User: How does a small helical binder hold a surface of strands and loops where greasy side chains lie among acidic and polar ones? My target is a DUF3168 domain-containing protein from Sphingomonadales, and the binder is a 77-residue minibinder.

Target sequence: MLADAIFQRLSGYAGLSALVGSRIYPSRAADGAGTPYVVHSEAAPIDQVPDLDGVGDLVEVRVQVDAWAETAITARQVGDQVRAALDDFTGTVGGVAIAHVTIAGGFDDYDADVSPILYRRTTDFTVTMNV

Starting binder: QNEFAELLKIVDEMNEEELEKFYLRLAAQFFKLAKKGYSKEEIMKIVGMSDKQFEKFRAFMRRNREELREERRRRSR

Predicted complex (target, then binder):
């Protein structure tokens, strides 16, 4: 549910599509995926405050988005478009009412166990949503 | 200074898309303050919201949840 909403928001953002096309994957990239690509993962809810006096049940969910590329510069460019697409976002997408998205953290690294070496820009988001 | 208080004055002038976005952002603010331990009354005071404005907000959020739940049921059939 949230994974589909994240996919819909990312795939609909022109700045990101220009760099990765349709290469946006839940959980892990498809076997043989070309680069650059994006992987997004949704964790169990971090916080819940039920009973907001009838406003609804809101939850916070941590979402990690990894931008992978064959150069560090490209991974950063893709990751910046991920941030532009999601940071401060509010809207209903993929059947999910997203109340607000904020950046919670991030890092850059690389995977030297593959050929060619892949570089990653990771961004962690806090997503507040109405369930 | 208080963006929510100013926007609450003009909710009747918003279209459905604008209203949905506004009320979702307001709900996020309520959630944030509630996590810090503020009561509903304290949050309403911080935001600058009257009881009448809160009732409109609550009604909208209830309808929005019901509509999303109905859409999910249709998609599952």
């Amino acid at each position: 549910m949230l994974a589909d909403a994240i996919f819909q928001r990312l795939s609909g953002y022109a700045g990101l599509s220009a760099l990765v096309g349709s290469r946006i994957y839940p959980s892990r990239a498809a076997d043989g995926a070309g680069t650059p690509y994006v992987v997004h993962s949704e964790a169990a809810p971090i916080d819940q405050v039920p009973d907001l006096d009838g406003v609804g049940d809101l939850v916070e969910v941590r979402v990690q988005v990894d931008a992978w590329a064959e150069t560090a510069i490209t991974a950063r460019q893709v990751g910046d478009q991920v941030r532009a697409a999601l940071d401060d976002f509010t809207g209903t997408v993929g059947g999910v009412a997203i109340a607000h998205v904020t950046i919670a953290g991030g890092f850059d690294d690389y995977d030297a166990d593959v050929s060619p070496i892949l570089y990653r820009r990771t961004t962690d988001f806090t997503v507040t949503m109405n369930v | 200074q208080n963006e929510f208080a100013e926007l609450l004055k003009i909710v009747d002038e918003m279209n459905e898309e604008e209203l949905e976005k506004f009320y979702l952002r307001l709900a996020a603010q309520f959630f944030k303050l509630a996590k810090k331990g503020y009561s509903k009354e304290e949050i309403m005071k911080i935001v600058g919201m009257s009881d009448k404005q809160f009732e409109k907000f609550r009604a909208f959020m209830r309808r929005n949840r019901e509509e999303l739940r109905e859409e999910r049921r249709r998609r599952s059939r």

Advisor: It has to cover nonpolar patches while leaving polar groups with partners or water. All structures and outcomes here are computed, with no measured affinities behind them. Each mutant is compared with the incumbent, the best design up to that point.

User: Would Arg25Thr, in the binder's helix 2, tighten or loosen its grip?

Advisor: Loosen it, by prediction. Arginine forms a salt bridge with target Asp88, hydrogen-bonds to that residue's backbone and to Thr90, and lies against His100. The short, neutral threonine only grazes target Thr90 and Ala99, so the lost polar network is the likely cost.

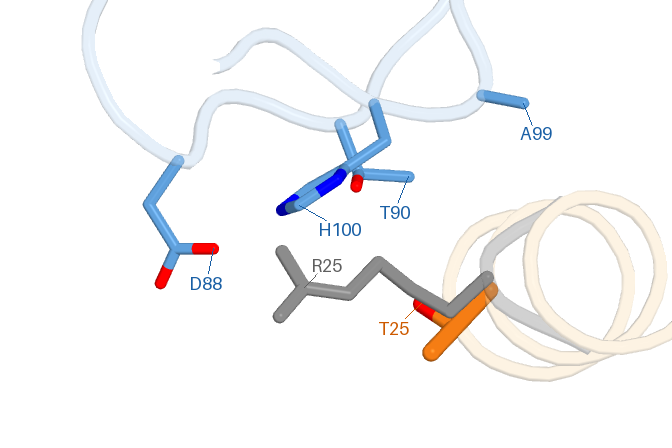
Arg25Thr near Asp88, Thr90, Ala99 and His100, with the old side chain gray, the new one orange and target residues blue. In every panel, a dashed line is a polar contact in that particular model; the discussion ignores those that don't recur across predictions.

User: True or false: Ala27Ser, also in helix 2, would boost affinity.

Advisor: True, predicted affinity goes up. Alanine just brushes target Val55 and Leu58, while serine settles against Leu58. Binder Arg25 also trades packing on target His100 for a hydrogen bond. A small hydroxyl seems to fit here, and Ser27 joins the incumbent.

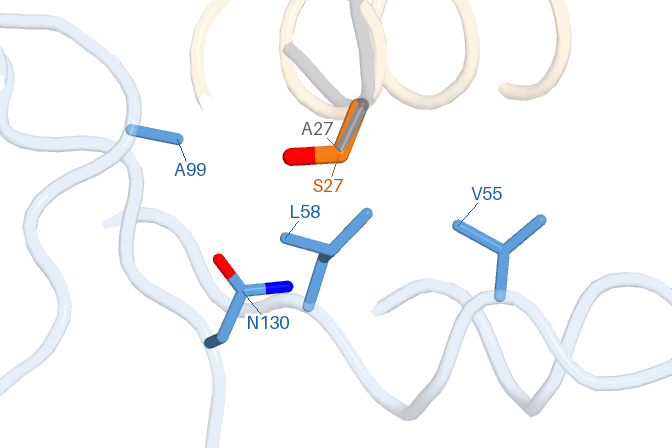
Ala27Ser with target Val55, Leu58, Ala99 and Asn130.

User: Does Met61Phe, in helix 4, improve on the incumbent?

Advisor: No, modelled binding declines. The ring rests on target Val55 and Asn130, which methionine only skims, but binder Arg72 loses its hydrogen bond to the backbone of target Gly95, and Arg25 its bond to His100. The rigid bulk may shift how the helices sit.

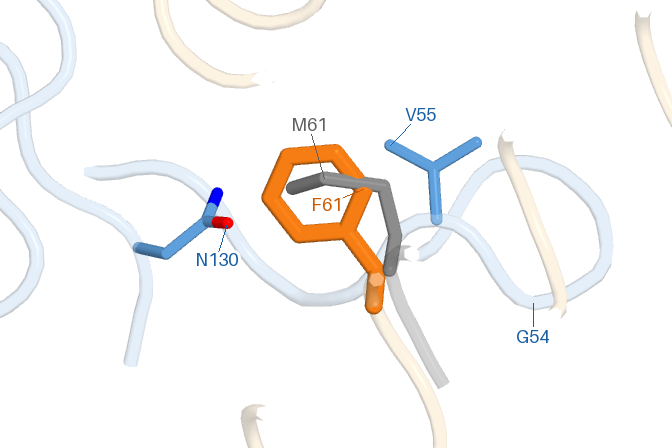
Met61Phe beside target Gly54, Val55 and Asn130.

User: Suppose Ala28Thr were introduced into helix 2. What would happen?

Advisor: Binding would probably weaken. Threonine keeps alanine's contact with target Ala99 and adds His100 and Thr128, but binder Phe31 slips off target Asp47 and Val59. Branching close to the backbone often suits helices poorly, which may matter here.

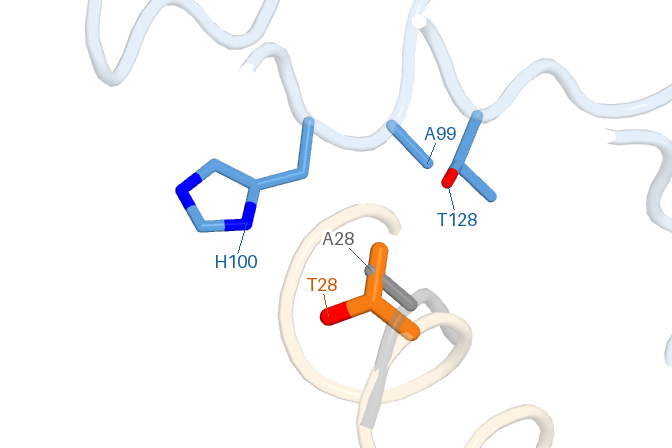
Ala28Thr with target Ala99, His100 and Thr128.

User: Imagine a mutant differing from the incumbent only by Phe31Gln, in helix 2. How would its affinity compare?

Advisor: Far lower, in the prediction. Phenylalanine spreads across target Asp47, Gln48, Val49, Leu58, Val59, Glu60 and Thr128, whereas glutamine keeps only Leu58. A flexible polar amide apparently cannot cover this strand surface as a flat nonpolar ring does.

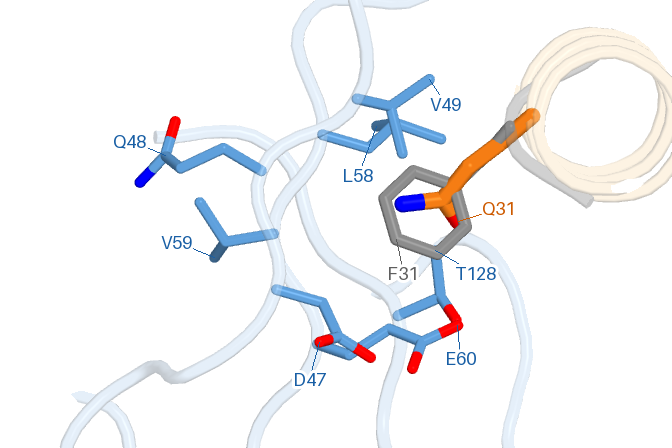
Phe31Gln amid target Asp47, Gln48, Val49, Leu58, Val59, Glu60 and Thr128.

User: Would Ala28Leu tighten or loosen the grip?

Advisor: Neither, likely, so alanine stays. Leucine exchanges target Ala99 for His100 and Thr128, while binder Phe31 loses part of its footprint. Gains and losses may cancel. Since leucine is tolerated, size alone cannot explain threonine's result; branching or polarity is more plausible.

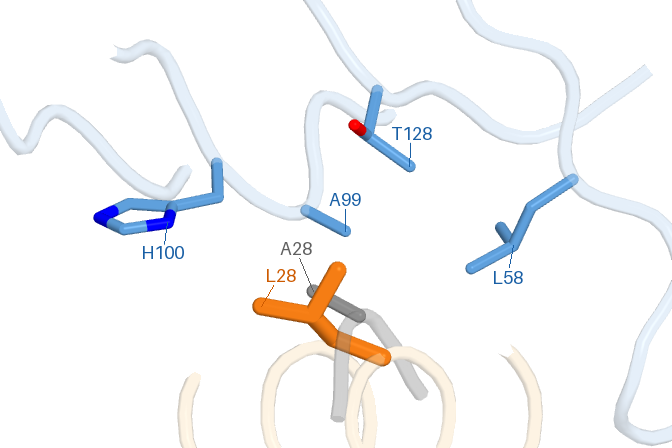
Ala28Leu with target Leu58, Ala99, His100 and Thr128.

User: True or false: Ser27Thr would raise affinity.

Advisor: False; computed affinity goes down. Threonine keeps target Leu58 and adds Val55, while binder Arg25 loses its hydrogen bond to target His100. The extra methyl may crowd the site or strain the helix.

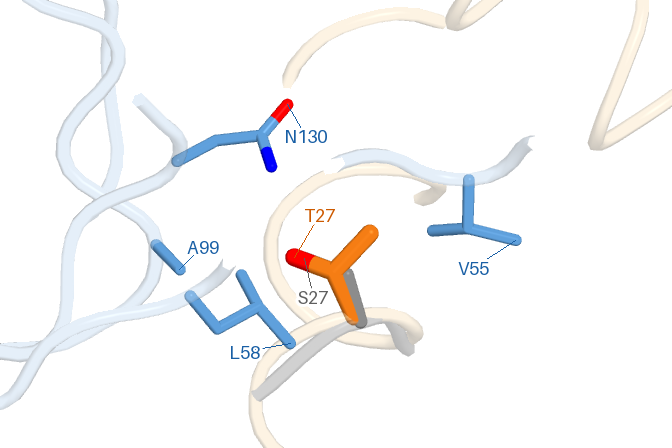
Ser27Thr near target Val55, Leu58, Ala99 and Asn130.

User: Does Arg25Asn bind better than the incumbent?

Advisor: No, predicted binding falls. Asparagine still hydrogen-bonds to target Thr90, but arginine's links to Asp88 and His100 disappear. Together with the threonine mutant, this suggests that the position needs reach and positive charge as well as polarity.

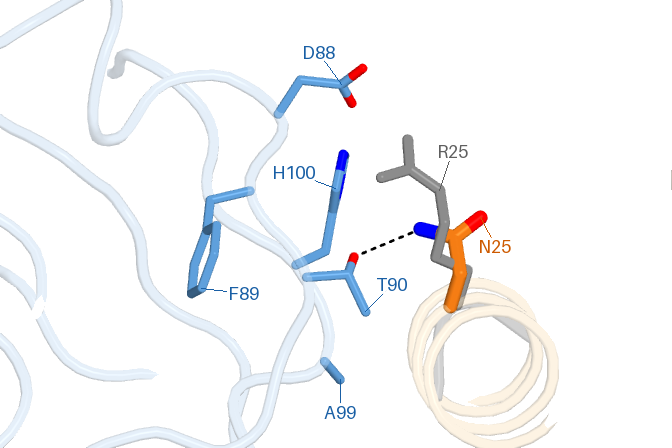
Arg25Asn with target Asp88, Phe89, Thr90, Ala99 and His100.

User: What would happen if Arg62Pro went into helix 4?

Advisor: Binding would be expected to weaken. Arginine has no lasting target contact, and proline hardly reaches target Asn130. Proline lacks the backbone NH that a helix relies on, so distortion could explain why binder Phe31 and Lys35 both lose packing on target Asp47.

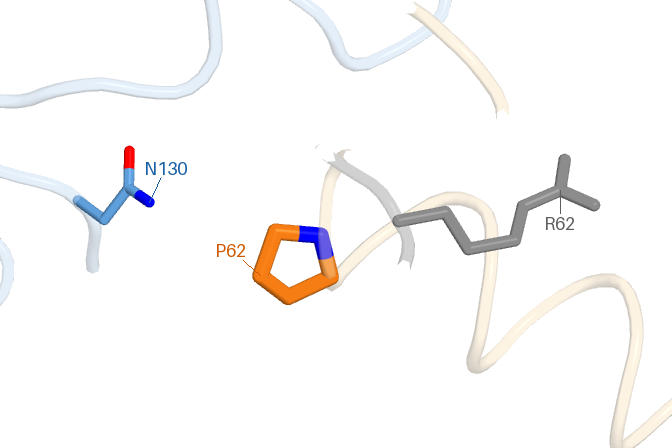
Arg62Pro near target Asn130.

User: Picture the incumbent with only Ile43Met, in helix 3. How does affinity compare?

Advisor: It is predicted to be higher. Isoleucine makes no consistent target contact, and methionine only brushes target Leu52 and Asp53, while binder Lys40 loses a salt bridge to Asp53. The contacts don't really explain the gain, though a flexible chain may fit better beside that loop. Met43 is carried forward with Ser27.

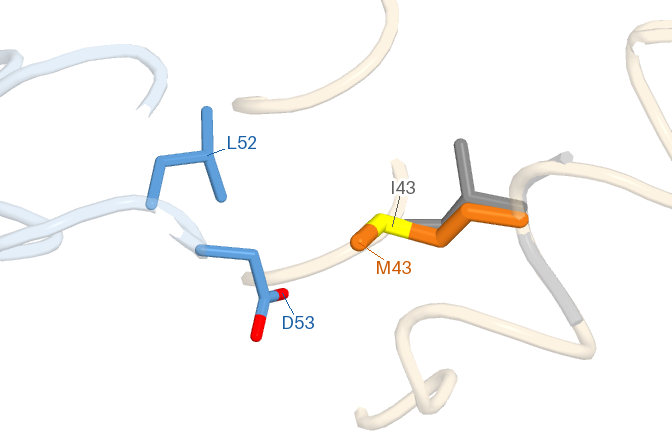
Ile43Met beside target Leu52 and Asp53.

User: Would Met44Leu, next door in the binder, tighten or loosen the hold?

Advisor: Loosen it, according to the model. Neither side chain stays in touch with the target, and binder Lys40 even regains its salt bridge to target Asp53. The interface offers no clear reason; packing within the binder may be involved.

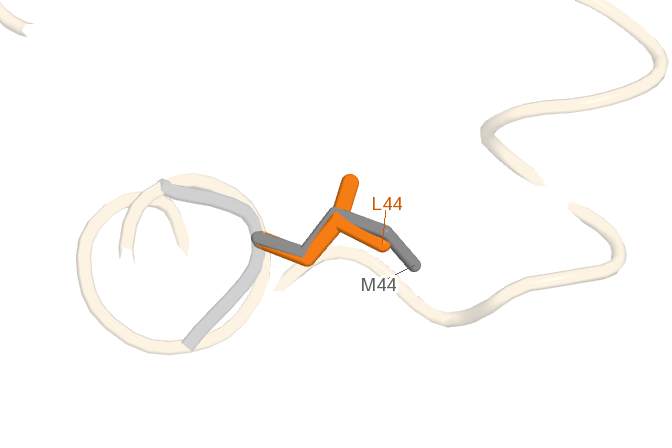
Met44Leu, with no target residue close enough to draw.

User: True or false: Phe57Pro, in helix 4, would boost affinity.

Advisor: False; predicted affinity drops sharply. Phenylalanine leans on target Val55, which proline scarcely reaches, and binder Ser27 loses the hydrogen bond to target Asn130 that it makes in this incumbent. Removing the ring and disrupting the helix probably both contribute.

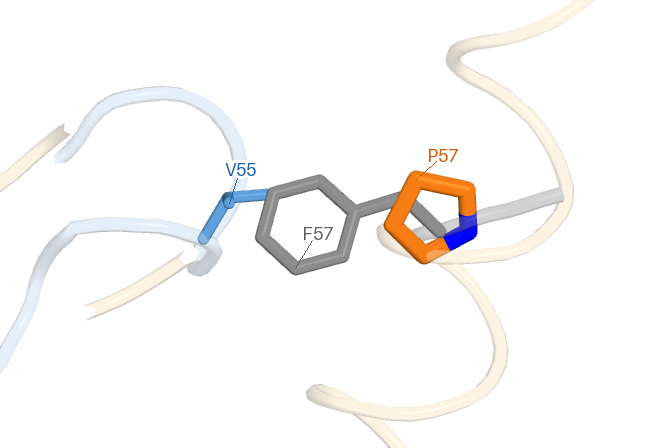
Phe57Pro with target Val55.

User: Is binding improved by Glu20Gln, in helix 2?

Advisor: No, it declines in the prediction. Both side chains hydrogen-bond to target Thr92, so the direct contact doesn't account for it. The charged carboxylate may be a better acceptor, or may help stabilize the binder.

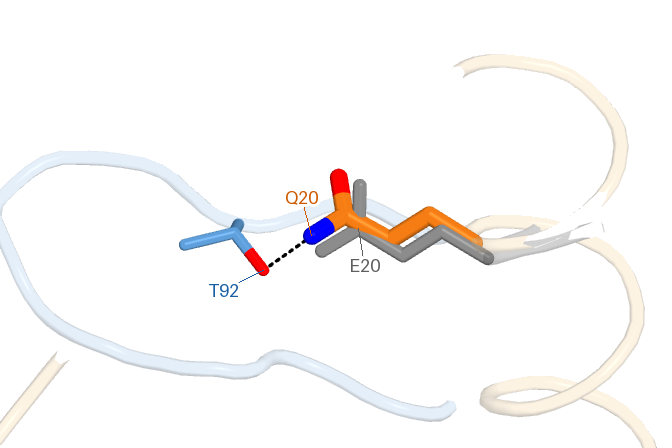
Glu20Gln with target Thr92.

User: Suppose the change were Phe31Leu. What then?

Advisor: Binding would probably weaken greatly. Leucine retains target Val49, Leu58, Glu60 and Thr128 but gives up Asp47, Gln48 and Val59. As both leucine and glutamine fall far short, the ring's breadth and shape seem to matter beyond simple greasiness.

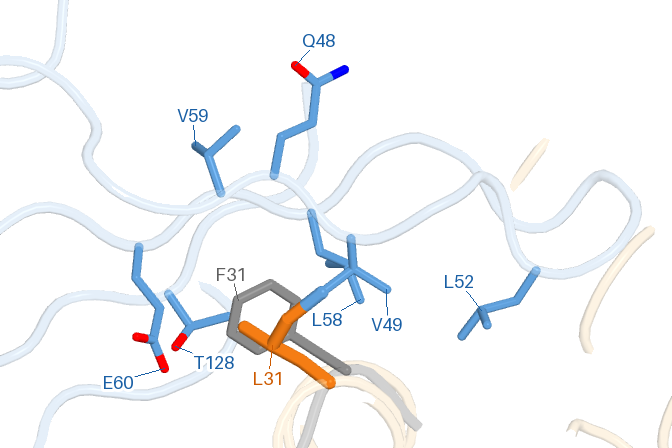
Phe31Leu amid target Gln48, Val49, Leu52, Leu58, Val59, Glu60 and Thr128.

User: Imagine Phe57Met as the only difference from the incumbent. How would affinity compare?

Advisor: Lower, as computed. Methionine only grazes target Val55, and the bond from binder Ser27 to target Asn130 again disappears. Methionine suits a helix, so this points to a role for the ring itself, with proline's larger penalty plausibly coming from the backbone.

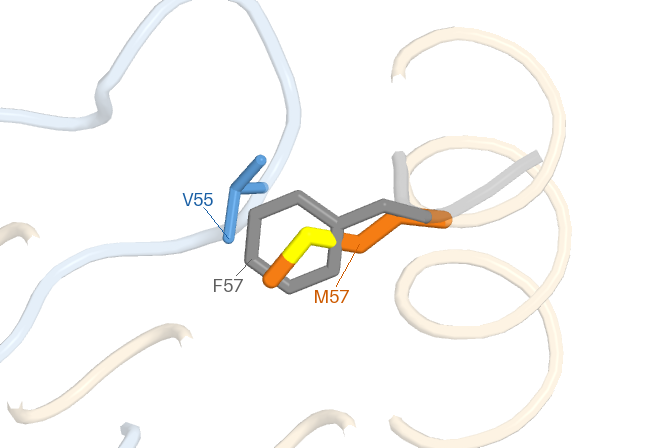
Phe57Met beside target Val55.

User: Would Lys32Ile, in helix 2, tighten or loosen the grip?

Advisor: Loosen it, the prediction says. Neither residue holds a steady target contact, although binder Phe31 loses target Val59. The cause is unclear, but a branched, greasy residue may suit this helix less well than lysine.

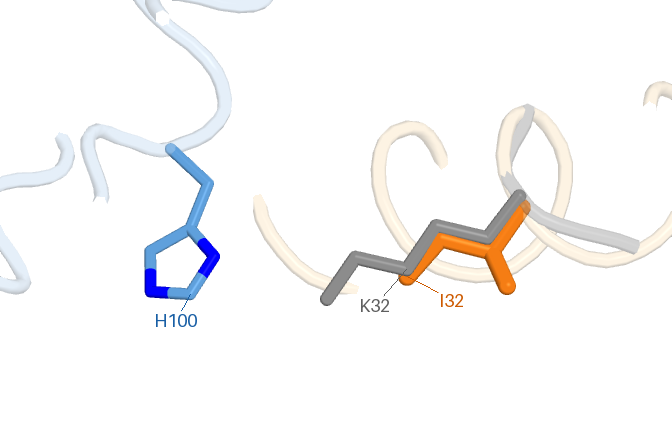
Lys32Ile near target His100.

User: True or false: Lys35Phe, in the same helix, would increase affinity.

Advisor: False; modelled affinity decreases. Lysine forms salt bridges with target Asp47 and Glu60, while phenylalanine merely rests against Asp47. Those acids lose their positive partner, and new salt bridges from binder Lys40 and Arg58 to target Asp53 apparently don't compensate.

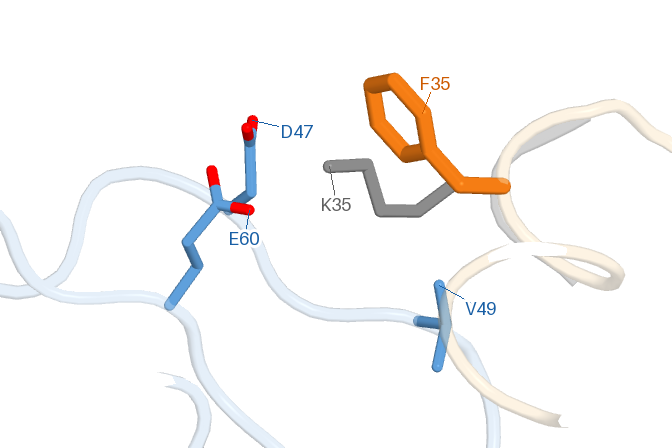
Lys35Phe with target Asp47, Val49 and Glu60.

User: Which design is best overall?

Advisor: The one carrying Ala27Ser and Ile43Met. It is predicted to bind better than the start, and its interface is modelled with confidence.

Final binder: QNEFAELLKIVDEMNEEELEKFYLRLSAQFFKLAKKGYSKEEMMKIVGMSDKQFEKFRAFMRRNREELREERRRRSR

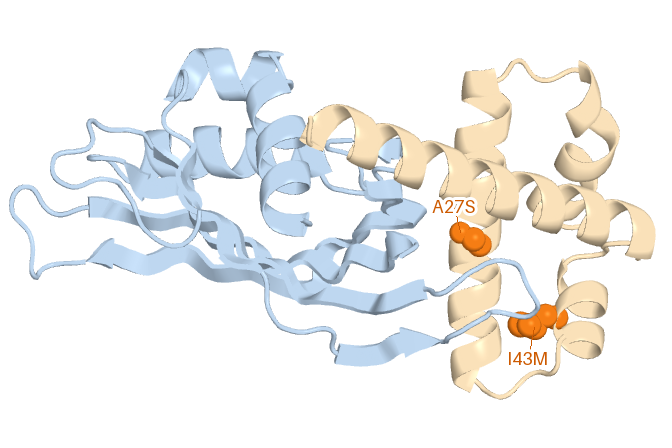
The whole final complex, with the target pale blue, the binder pale orange and side chains that differ from the start as orange spheres.

User: What does this target want from a binder?

Advisor: The predictions favor a broad aromatic ring at binder position 31, covering the target strands around Val49 and Leu58, and another at 57, against the loop residue Val55. They also favor long, positive side chains facing the target's acids: Arg25 for Asp88, and Lys35 for Asp47 and Glu60.

Around these, they prefer a small serine at binder position 27, near target Leu58 and Asn130, and glutamate at 20, facing target Thr92. Alanine and leucine do about equally well at 28. Methionine at 43 and 44 and lysine at 32 are favored for less clear reasons.

The predictions argue against proline in helix 4, threonine at 27 or 28, phenylalanine at 61, and replacing the rings or the paired charges. Extra contacts alone are a poor guide: salt bridges to target Asp53 appear in several mutants that are expected to bind less well.